The starting design was a 66-residue minibinder with two helices and a short tail, modelled against calcyphosin, a mammalian calcium-binding protein.

Target sequence: MDAVDTTMEKLRAQCLSRGASGIQGVARFFRRLDRDGSRSLDVGELQRGLAELGLVLDAAEMEGVCRRWDRDGSGTLDLEEFLRALRPPMSQAREAVVAAAFAKLDRSGDGVVTVDDLRGVYSGCTHPKVRSGEWTEEQVLRHFLDNFDSSEKDGQVTLAEFQDYYSGVSASMDTDEEFVAMMTSAWRL

Starting binder: SDEEAKKIFRSLLARFARLRKEYIKARKKLEEGDDEELEDEAEDLQDRMKRAESLIFPFYLFFFPR

Folding the sequences together gives this model.
């Protein structure tokens, strides 16, 4: 484990000590700071944001974190990659059930799910908004996929995006057994 | 079992309904003026609603087909 990994564990522990929604609350705070949608923070922005939240890193730790997630070499960190790194990693049991759920949608096995992959195979006709006429079946399927497509909203959901979404859900559940049972039931695995 | 799945589905629907009620209440209060803590609460409720919905929606696709 390198120094930046140790720094992230320290920061994660501080976030979790803020309560059940501690990591999610920190994520919301930093996303609000990104008002211009740049999806990046410089060292100063990170330092000020952490200070406002009462989270503590020294200057060397700050620089290491920014350098680690500096996607384009600009001297700023990629916000979404940083926030993803704060989440507790999923256990093998949780990852396996998430992969099984994705596999139900990815019938072609190419690692990408689109509305076209779902159309004609899965019906949204029992969804209350389809029954009421408020949404078409395609709109329900598109709304469903949009929940997982966090970056570009291009109508394509990768396994990585699906895993990232459910890692957020996983963080709110204390035990593997609770998470696995919930996913197994919801996805009929 | 199907019965266990139905219990989970009903629990998720109840959770979503409660979260939605709290969210609407928070949004109504925000119409009265700025409140950063209330805005954060409303966003937290919205995130929790989205998480519940992500578990509710597959039931409509896989458990209750046509």
């Amino acid at each position: 484990m390198d120094a930046v990994d140790t720094t992230m564990e320290k920061l994660r522990a501080q976030c979790l000590s803020r309560g059940a929604s501690g990591i999610q609350g920190v994520a919301r705070f930093f996303r609000r700071l990104d008002r211009d949608g740049s999806r990046s923070l410089d060292v100063g922005e990170l330092q000020r944001g952490l200070a406002e939240l009462g989270l503590v890193l020294d200057a060397a730790e700050m620089e290491g974190v920014c350098r680690r997630w500096d996607r384009d070499g600009s001297g700023t960190l990629d916000l979404e990659e940083f926030l993803r790194a704060l989440r507790p990693p999923m256990s093998q049991a949780r990852e396996a059930v998430v992969a099984a759920a994705f596999a139900k949608l990815d019938r072609s096995g190419d690692g990408v799910v689109t509305v076209d992959d779902l159309r004609g195979v899965y019906s949204g006709c029992t969804h209350p908004k389809v029954r009421s006429g408020e949404w078409t079946e395609e709109q329900v399927l598109r709304h469903f996929l949009d929940n997982f497509d966090s970056s570009e909203k291009d109508g394509q959901v990768t396994l990585a995006e699906f895993q990232d979404y459910y890692s957020g859900v996983s963080a709110s559940m204390d035990t593997d057994e609770e998470f696995v049972a919930m996913m197994t039931s919801a996805w009929r695995l | 079992s199907d019965e266990e799945a139905k219990k989970i589905f009903r629990s998720l629907l109840a959770r979503f309904a409660r979260l939605r009620k709290e969210y609407i209440k928070a949004r109504k209060k925000l119409e009265e003026g700025d409140d950063e803590e209330l805005e954060d609460e409303a966003e937290d409720l919205q995130d929790r609603m989205k998480r519940a919905e992500s578990l509710i929606f597959p039931f409509y696709l896989f458990f209750f087909p046509r």

The binder's second helix made most of the contacts. Its acidic stretch faced target R28 and R32, while its hydrophobic end lay against target Y122, F144 and W187. On the first helix, I8 and L12 rested on target M182. All structures and binding changes here were computed, and none was checked by experiment.

The first step was E43Q+F62H. Binder E43 had formed a salt bridge with target R32, and F62 had nestled among target K104, Y122, W187 and R188. Predicted binding was much weaker, and the model could not place the variant reliably. Losing a charge or adding polarity to a hydrophobic contact could each be responsible.

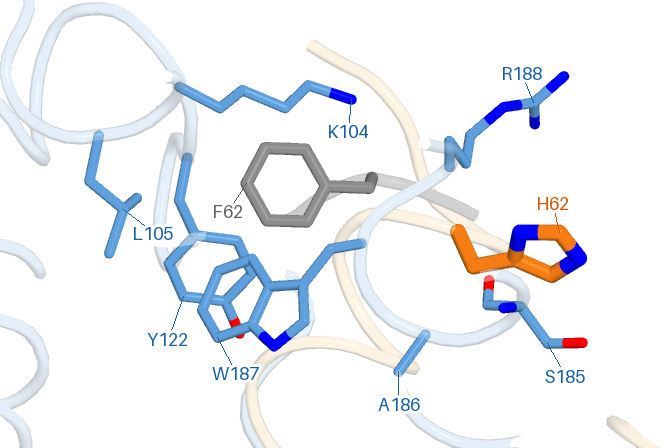
F62H near target Y122, W187 and R188, with the old side chain gray, the new one orange and target residues blue. Dashes in these pictures mark polar contacts in a single prediction; the description keeps to bonds found in a majority of the models.

A5R+E43V changed an alanine that grazed target S185 and the same salt-bridging glutamate. It was predicted to weaken binding, and the pose was uncertain. Both substitutions make the binder more positive, which may suit the nearby target arginines poorly.

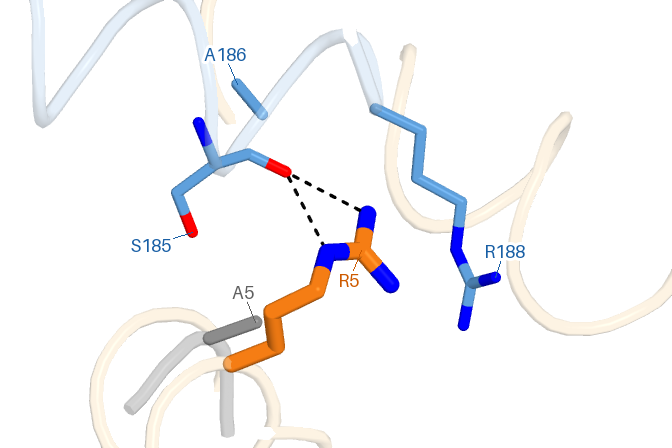
A5R beside target S185, A186 and R188.

P58M+F62W+R66V altered the proline against target F144, A186 and W187, its neighbour F62, and an arginine touching target S123. The calculation suggested far poorer binding. No dependable pose emerged, so crowding by methionine and tryptophan is only a guess.

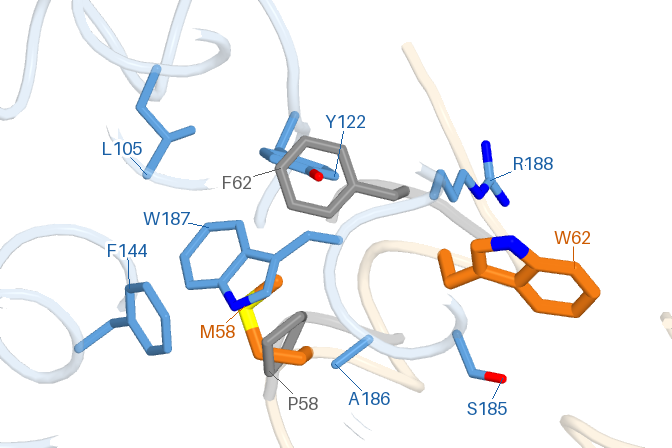
F62W and P58M near target Y122, F144 and W187.

D47E+P58A+L61I changed that proline, an aspartate paired with target R28, and a leucine touching target Y122 and F144. The result was a predicted gain, making this the best design so far. E47 kept the salt bridge and also lay along R28, A58 kept the proline's partners, and I61 additionally reached target V140 and L141. Alanine may also favor a more regular helix, though no single substitution can be credited.

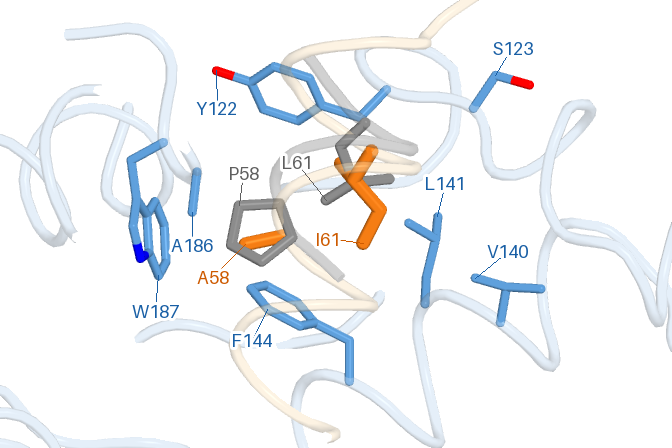
L61I and P58A among target Y122, V140, L141 and F144.

On that new base, D2L+A58V replaced an aspartate paired with target R188 and the alanine against target F144. It shifted predicted binding sharply for the worse, leaving no trustworthy pose. The lost charge could matter, as could valine's branched shape in a snug spot.

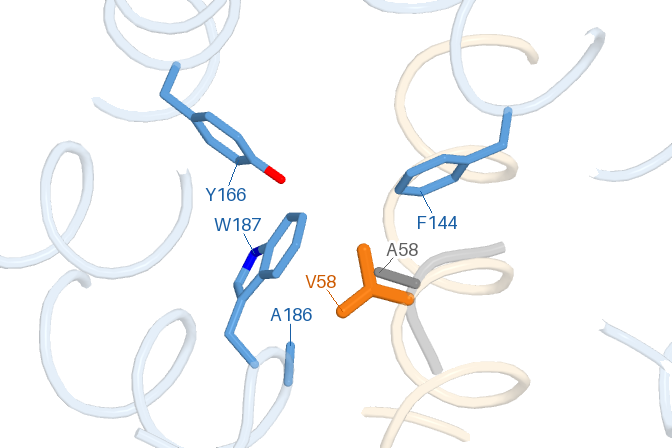
A58V near target F144, A186 and W187.

E47Y+Y60H changed the glutamate on target R28 and a tyrosine lying along target T126, H127 and P128. Computed binding was much weaker, with the binder's position unresolved. Tyrosine cannot form a salt bridge, and histidine offers the loop a smaller ring, so either might contribute.

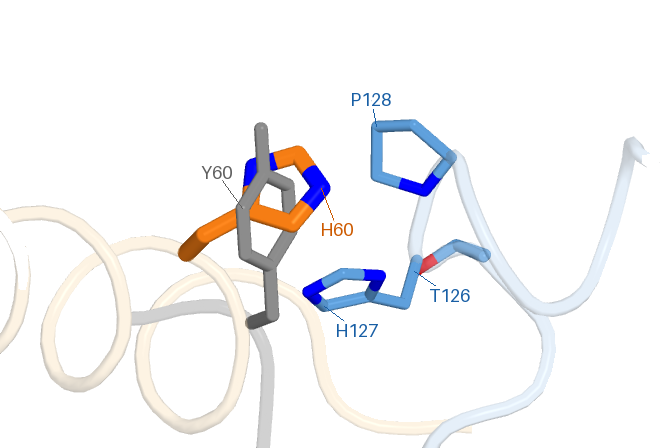
Y60H beside target T126, H127 and P128.

In E43W+F57Y+A58G, the glutamate had by now only brushed target R28, F57 had contacted target H127, W135, V140, H143 and F144, and A58 had sat beside F144. The screen predicted a large loss and gave no reliable pose. Glycine's tendency to loosen helices is one possible cause.

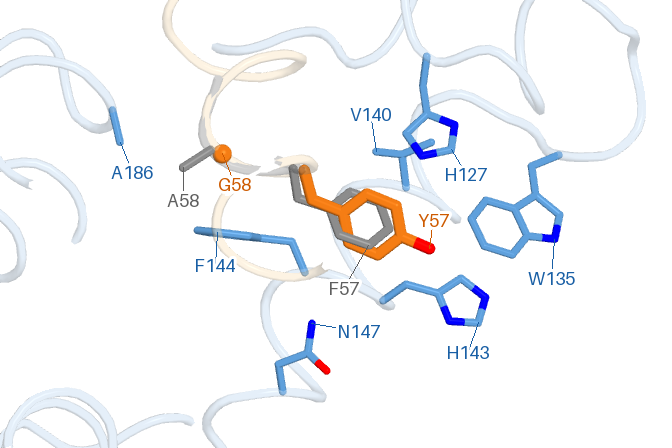
F57Y and A58G near target H127, V140 and F144.

D2Q+E47I+F62L replaced the acids paired with target R188 and R28, plus the ring now touching target K104, L105, Y122, F144 and W187. Modelling suggested far poorer binding, without a convincing placement. Removing salt bridges and an aromatic contact together plausibly cost too much.

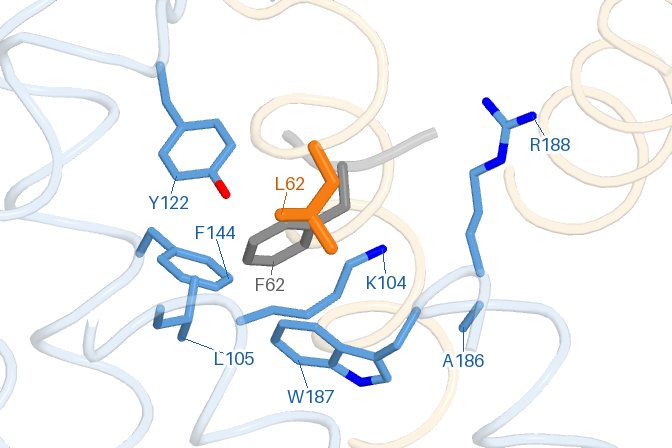
F62L among target L105, Y122, F144 and W187.

F57E+Y60R exchanged two rings flanking target H127 for charged side chains. The result was a large predicted loss. E57 hydrogen-bonded to H127 and touched target F144, while R60 stayed on target H127 and P128 but lost T126. Poorer coverage of that loop may have contributed.

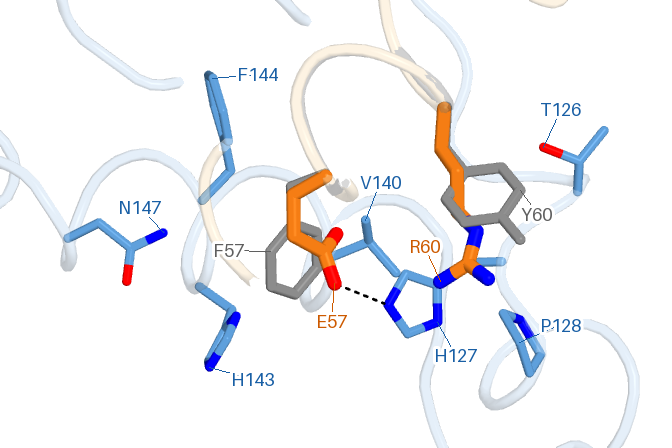
F57E and Y60R around target T126, H127, P128 and F144.

L12F+L55V+R66L changed two leucines on target M182 and a tail residue skimming target C125 and T126. Predicted binding stayed about where it was, and the substitutions were not kept. F12 and V55 both still met M182, suggesting that this patch accepts varied hydrophobic shapes, while L66 only grazed target R188.

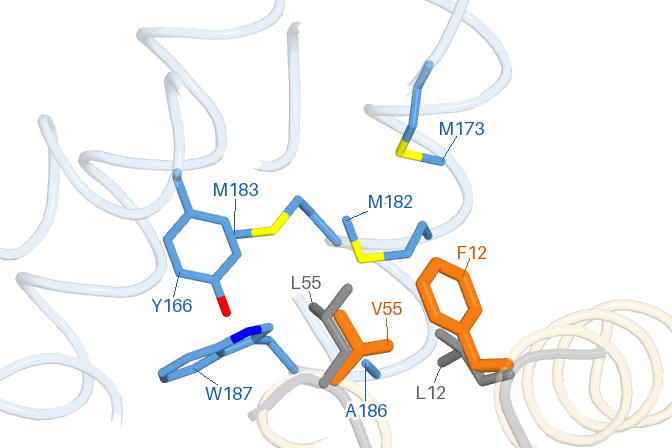
L55V and L12F around target M182.

E47Q+A58G+F59A altered the partners of target R28, of F144, and of S185 and A186, respectively. Predicted binding was much weaker, and no pose could be trusted. The variant gave up charge, helix stability and hydrophobic surface at once, so the likely causes cannot be separated.

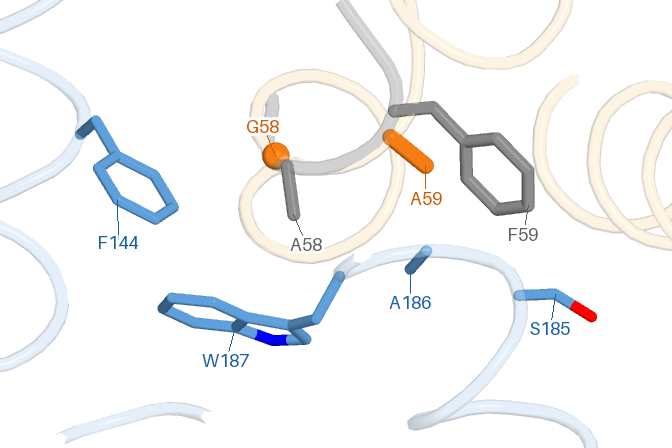
A58G and F59A laid onto the earlier design's pose, near target F144, S185 and A186.

R15K+F63H changed an arginine with no lasting target contact and a ring resting on target R188. It was predicted to leave binding essentially unchanged and was not carried forward. K15 remained unengaged, while H63 stayed on R188 and hydrogen-bonded to the backbone of target S185. This spot appears to tolerate a polar ring.

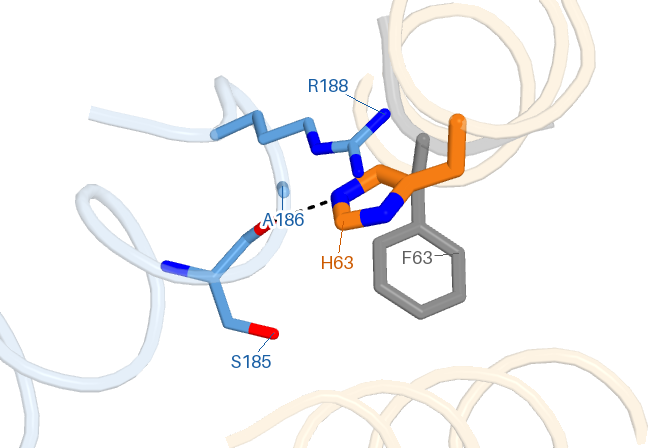
F63H beside target S185 and R188.

R51H+F57D replaced an arginine touching target V169 and the phenylalanine spanning target H127 to F144. The calculation suggested better binding, and this became the best design so far. H51 touched target Y165 as well as V169, while D57 traded the ring's broad contacts for a hydrogen bond to H127. E57 had bonded there too, in a variant that fared badly, so that bond alone does not explain the gain. Side-chain length or the accompanying substitutions may account for the difference.

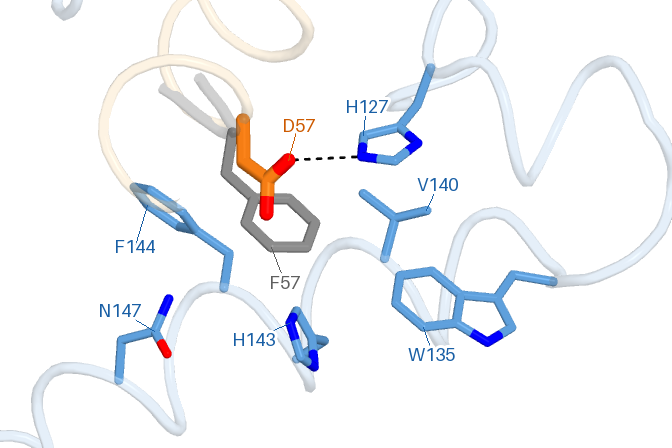
F57D near target H127, V140 and F144.

H51I+S54H changed that new histidine and a serine hydrogen-bonded to target N147. The result was a further predicted gain, and both were kept. I51 retained target V169. H54 reached target F144, F148, Y165 and Y166, hydrogen-bonding to N147 and Y166. Histidine probably suits an aromatic pocket with polar groups, although its effect was not separated from that of I51.

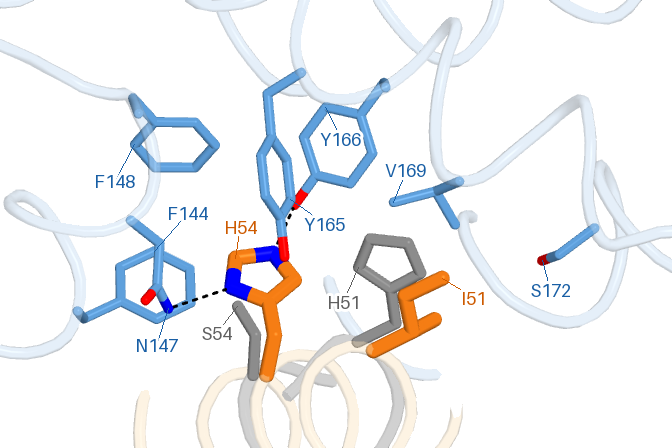
S54H and H51I among target F144, N147, Y165, Y166 and V169.

E47D+L55S+I61K altered the contacts with target R28, with M182, and with the cluster of Y122, V140, L141 and F144. It moved predicted binding steeply downward, with no credible pose. The starting design had accommodated D47, so the likelier culprits were serine and lysine on hydrophobic surfaces.

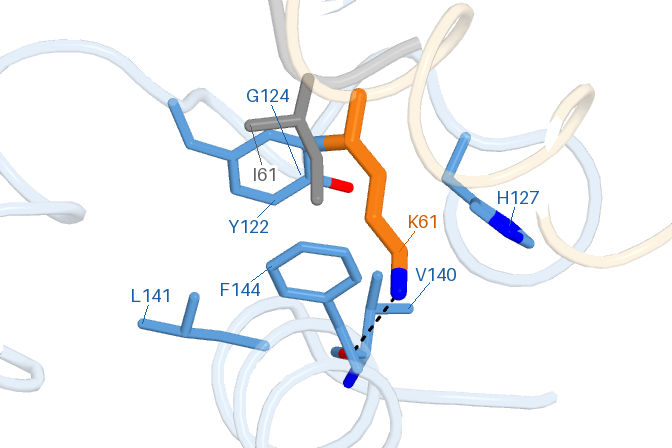
I61K near target Y122, V140, L141 and F144.

I61L+F64N changed the same isoleucine and a tail residue whose backbone hydrogen-bonded to target T126. Predicted binding was about the same, and the best design so far stood. L61 lost target Y122 but kept the rest of the cluster, and N64 also bonded to T126. Either hydrophobic isomer seems to serve at position 61.

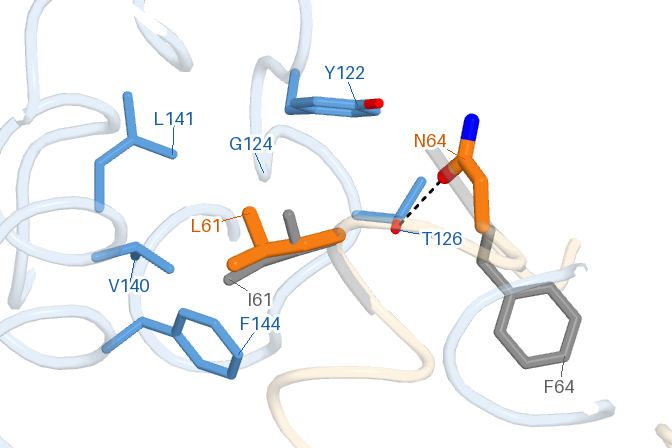
I61L and F64N near target Y122, T126, V140 and F144.

A58P+F59L+F63G changed residues resting on target F144, on S185 and A186, and on R188. The screen predicted much weaker binding. P58 touched target F144 and W187, but L59 lost S185 and G63 scarcely reached R188. Removing two rings while adding helix-disrupting residues probably loosened this end.

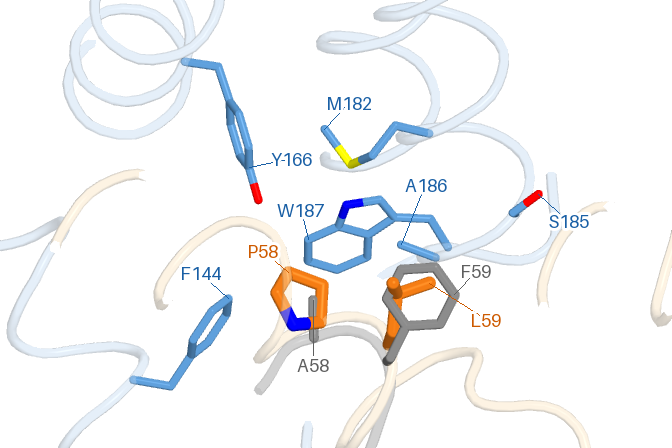
A58P and F59L near target F144, S185, A186 and W187.

R48V+Y60H replaced an arginine hydrogen-bonded to target S21 and the tyrosine along target T126 to P128. Modelling suggested far poorer binding. V48 made no lasting contact, whereas H60 kept the tyrosine's partners and added a hydrogen bond to T126. Binder D40 also lost its salt bridge to target R28. These losses may matter, but the contacts do not fully explain so large a drop.

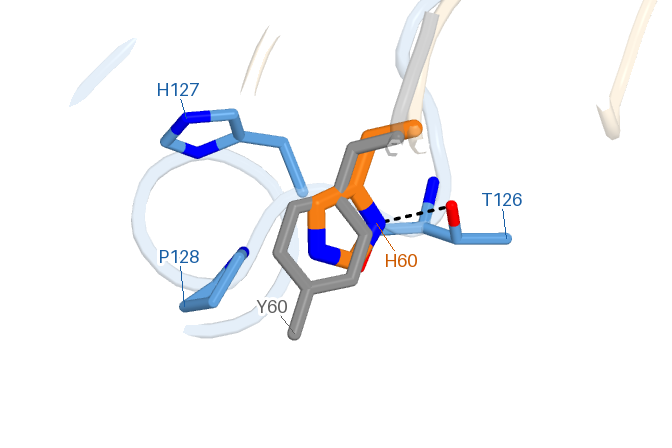
Y60H against target T126, H127 and P128.

The best design overall came from the H51I+S54H step and carried D47E+R51I+S54H+F57D+P58A+L61I relative to the start. It was predicted to bind far better than the starting design, with a confidently modelled interface.

Final binder: SDEEAKKIFRSLLARFARLRKEYIKARKKLEEGDDEELEDEAEDLQERMKIAEHLIDAFYIFFFPR

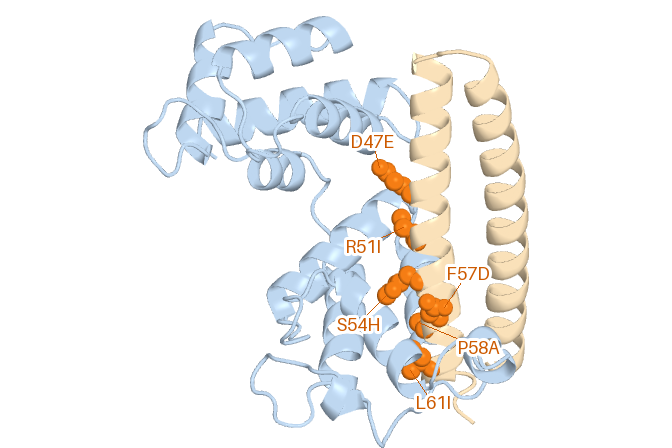
The final complex, with the target pale blue, the binder pale orange and side chains that differ from the start as orange spheres.

The predictions favor a binder with a hydrophobic core around target F144: a small alanine at binder position 58, isoleucine or leucine at 61, and phenylalanine at 59 and 62. Beside it, they favor histidine at 54 for the pocket around target Y165 and Y166, isoleucine at 51 on target V169, and aspartate at 57 for target H127. Binder positions 8, 12 and 55 should stay hydrophobic against target M182, and acids at 2, 40, 44 and 47 complement target R188 and R28.

The predictions argue against removing those charges, putting lysine or serine on the hydrophobic patches, introducing glycine into the second helix, or enlarging A58. Every variant that replaced Y60 or F62 also fared much worse in the models. Since substitutions always came in groups, these preferences are inferences from combinations.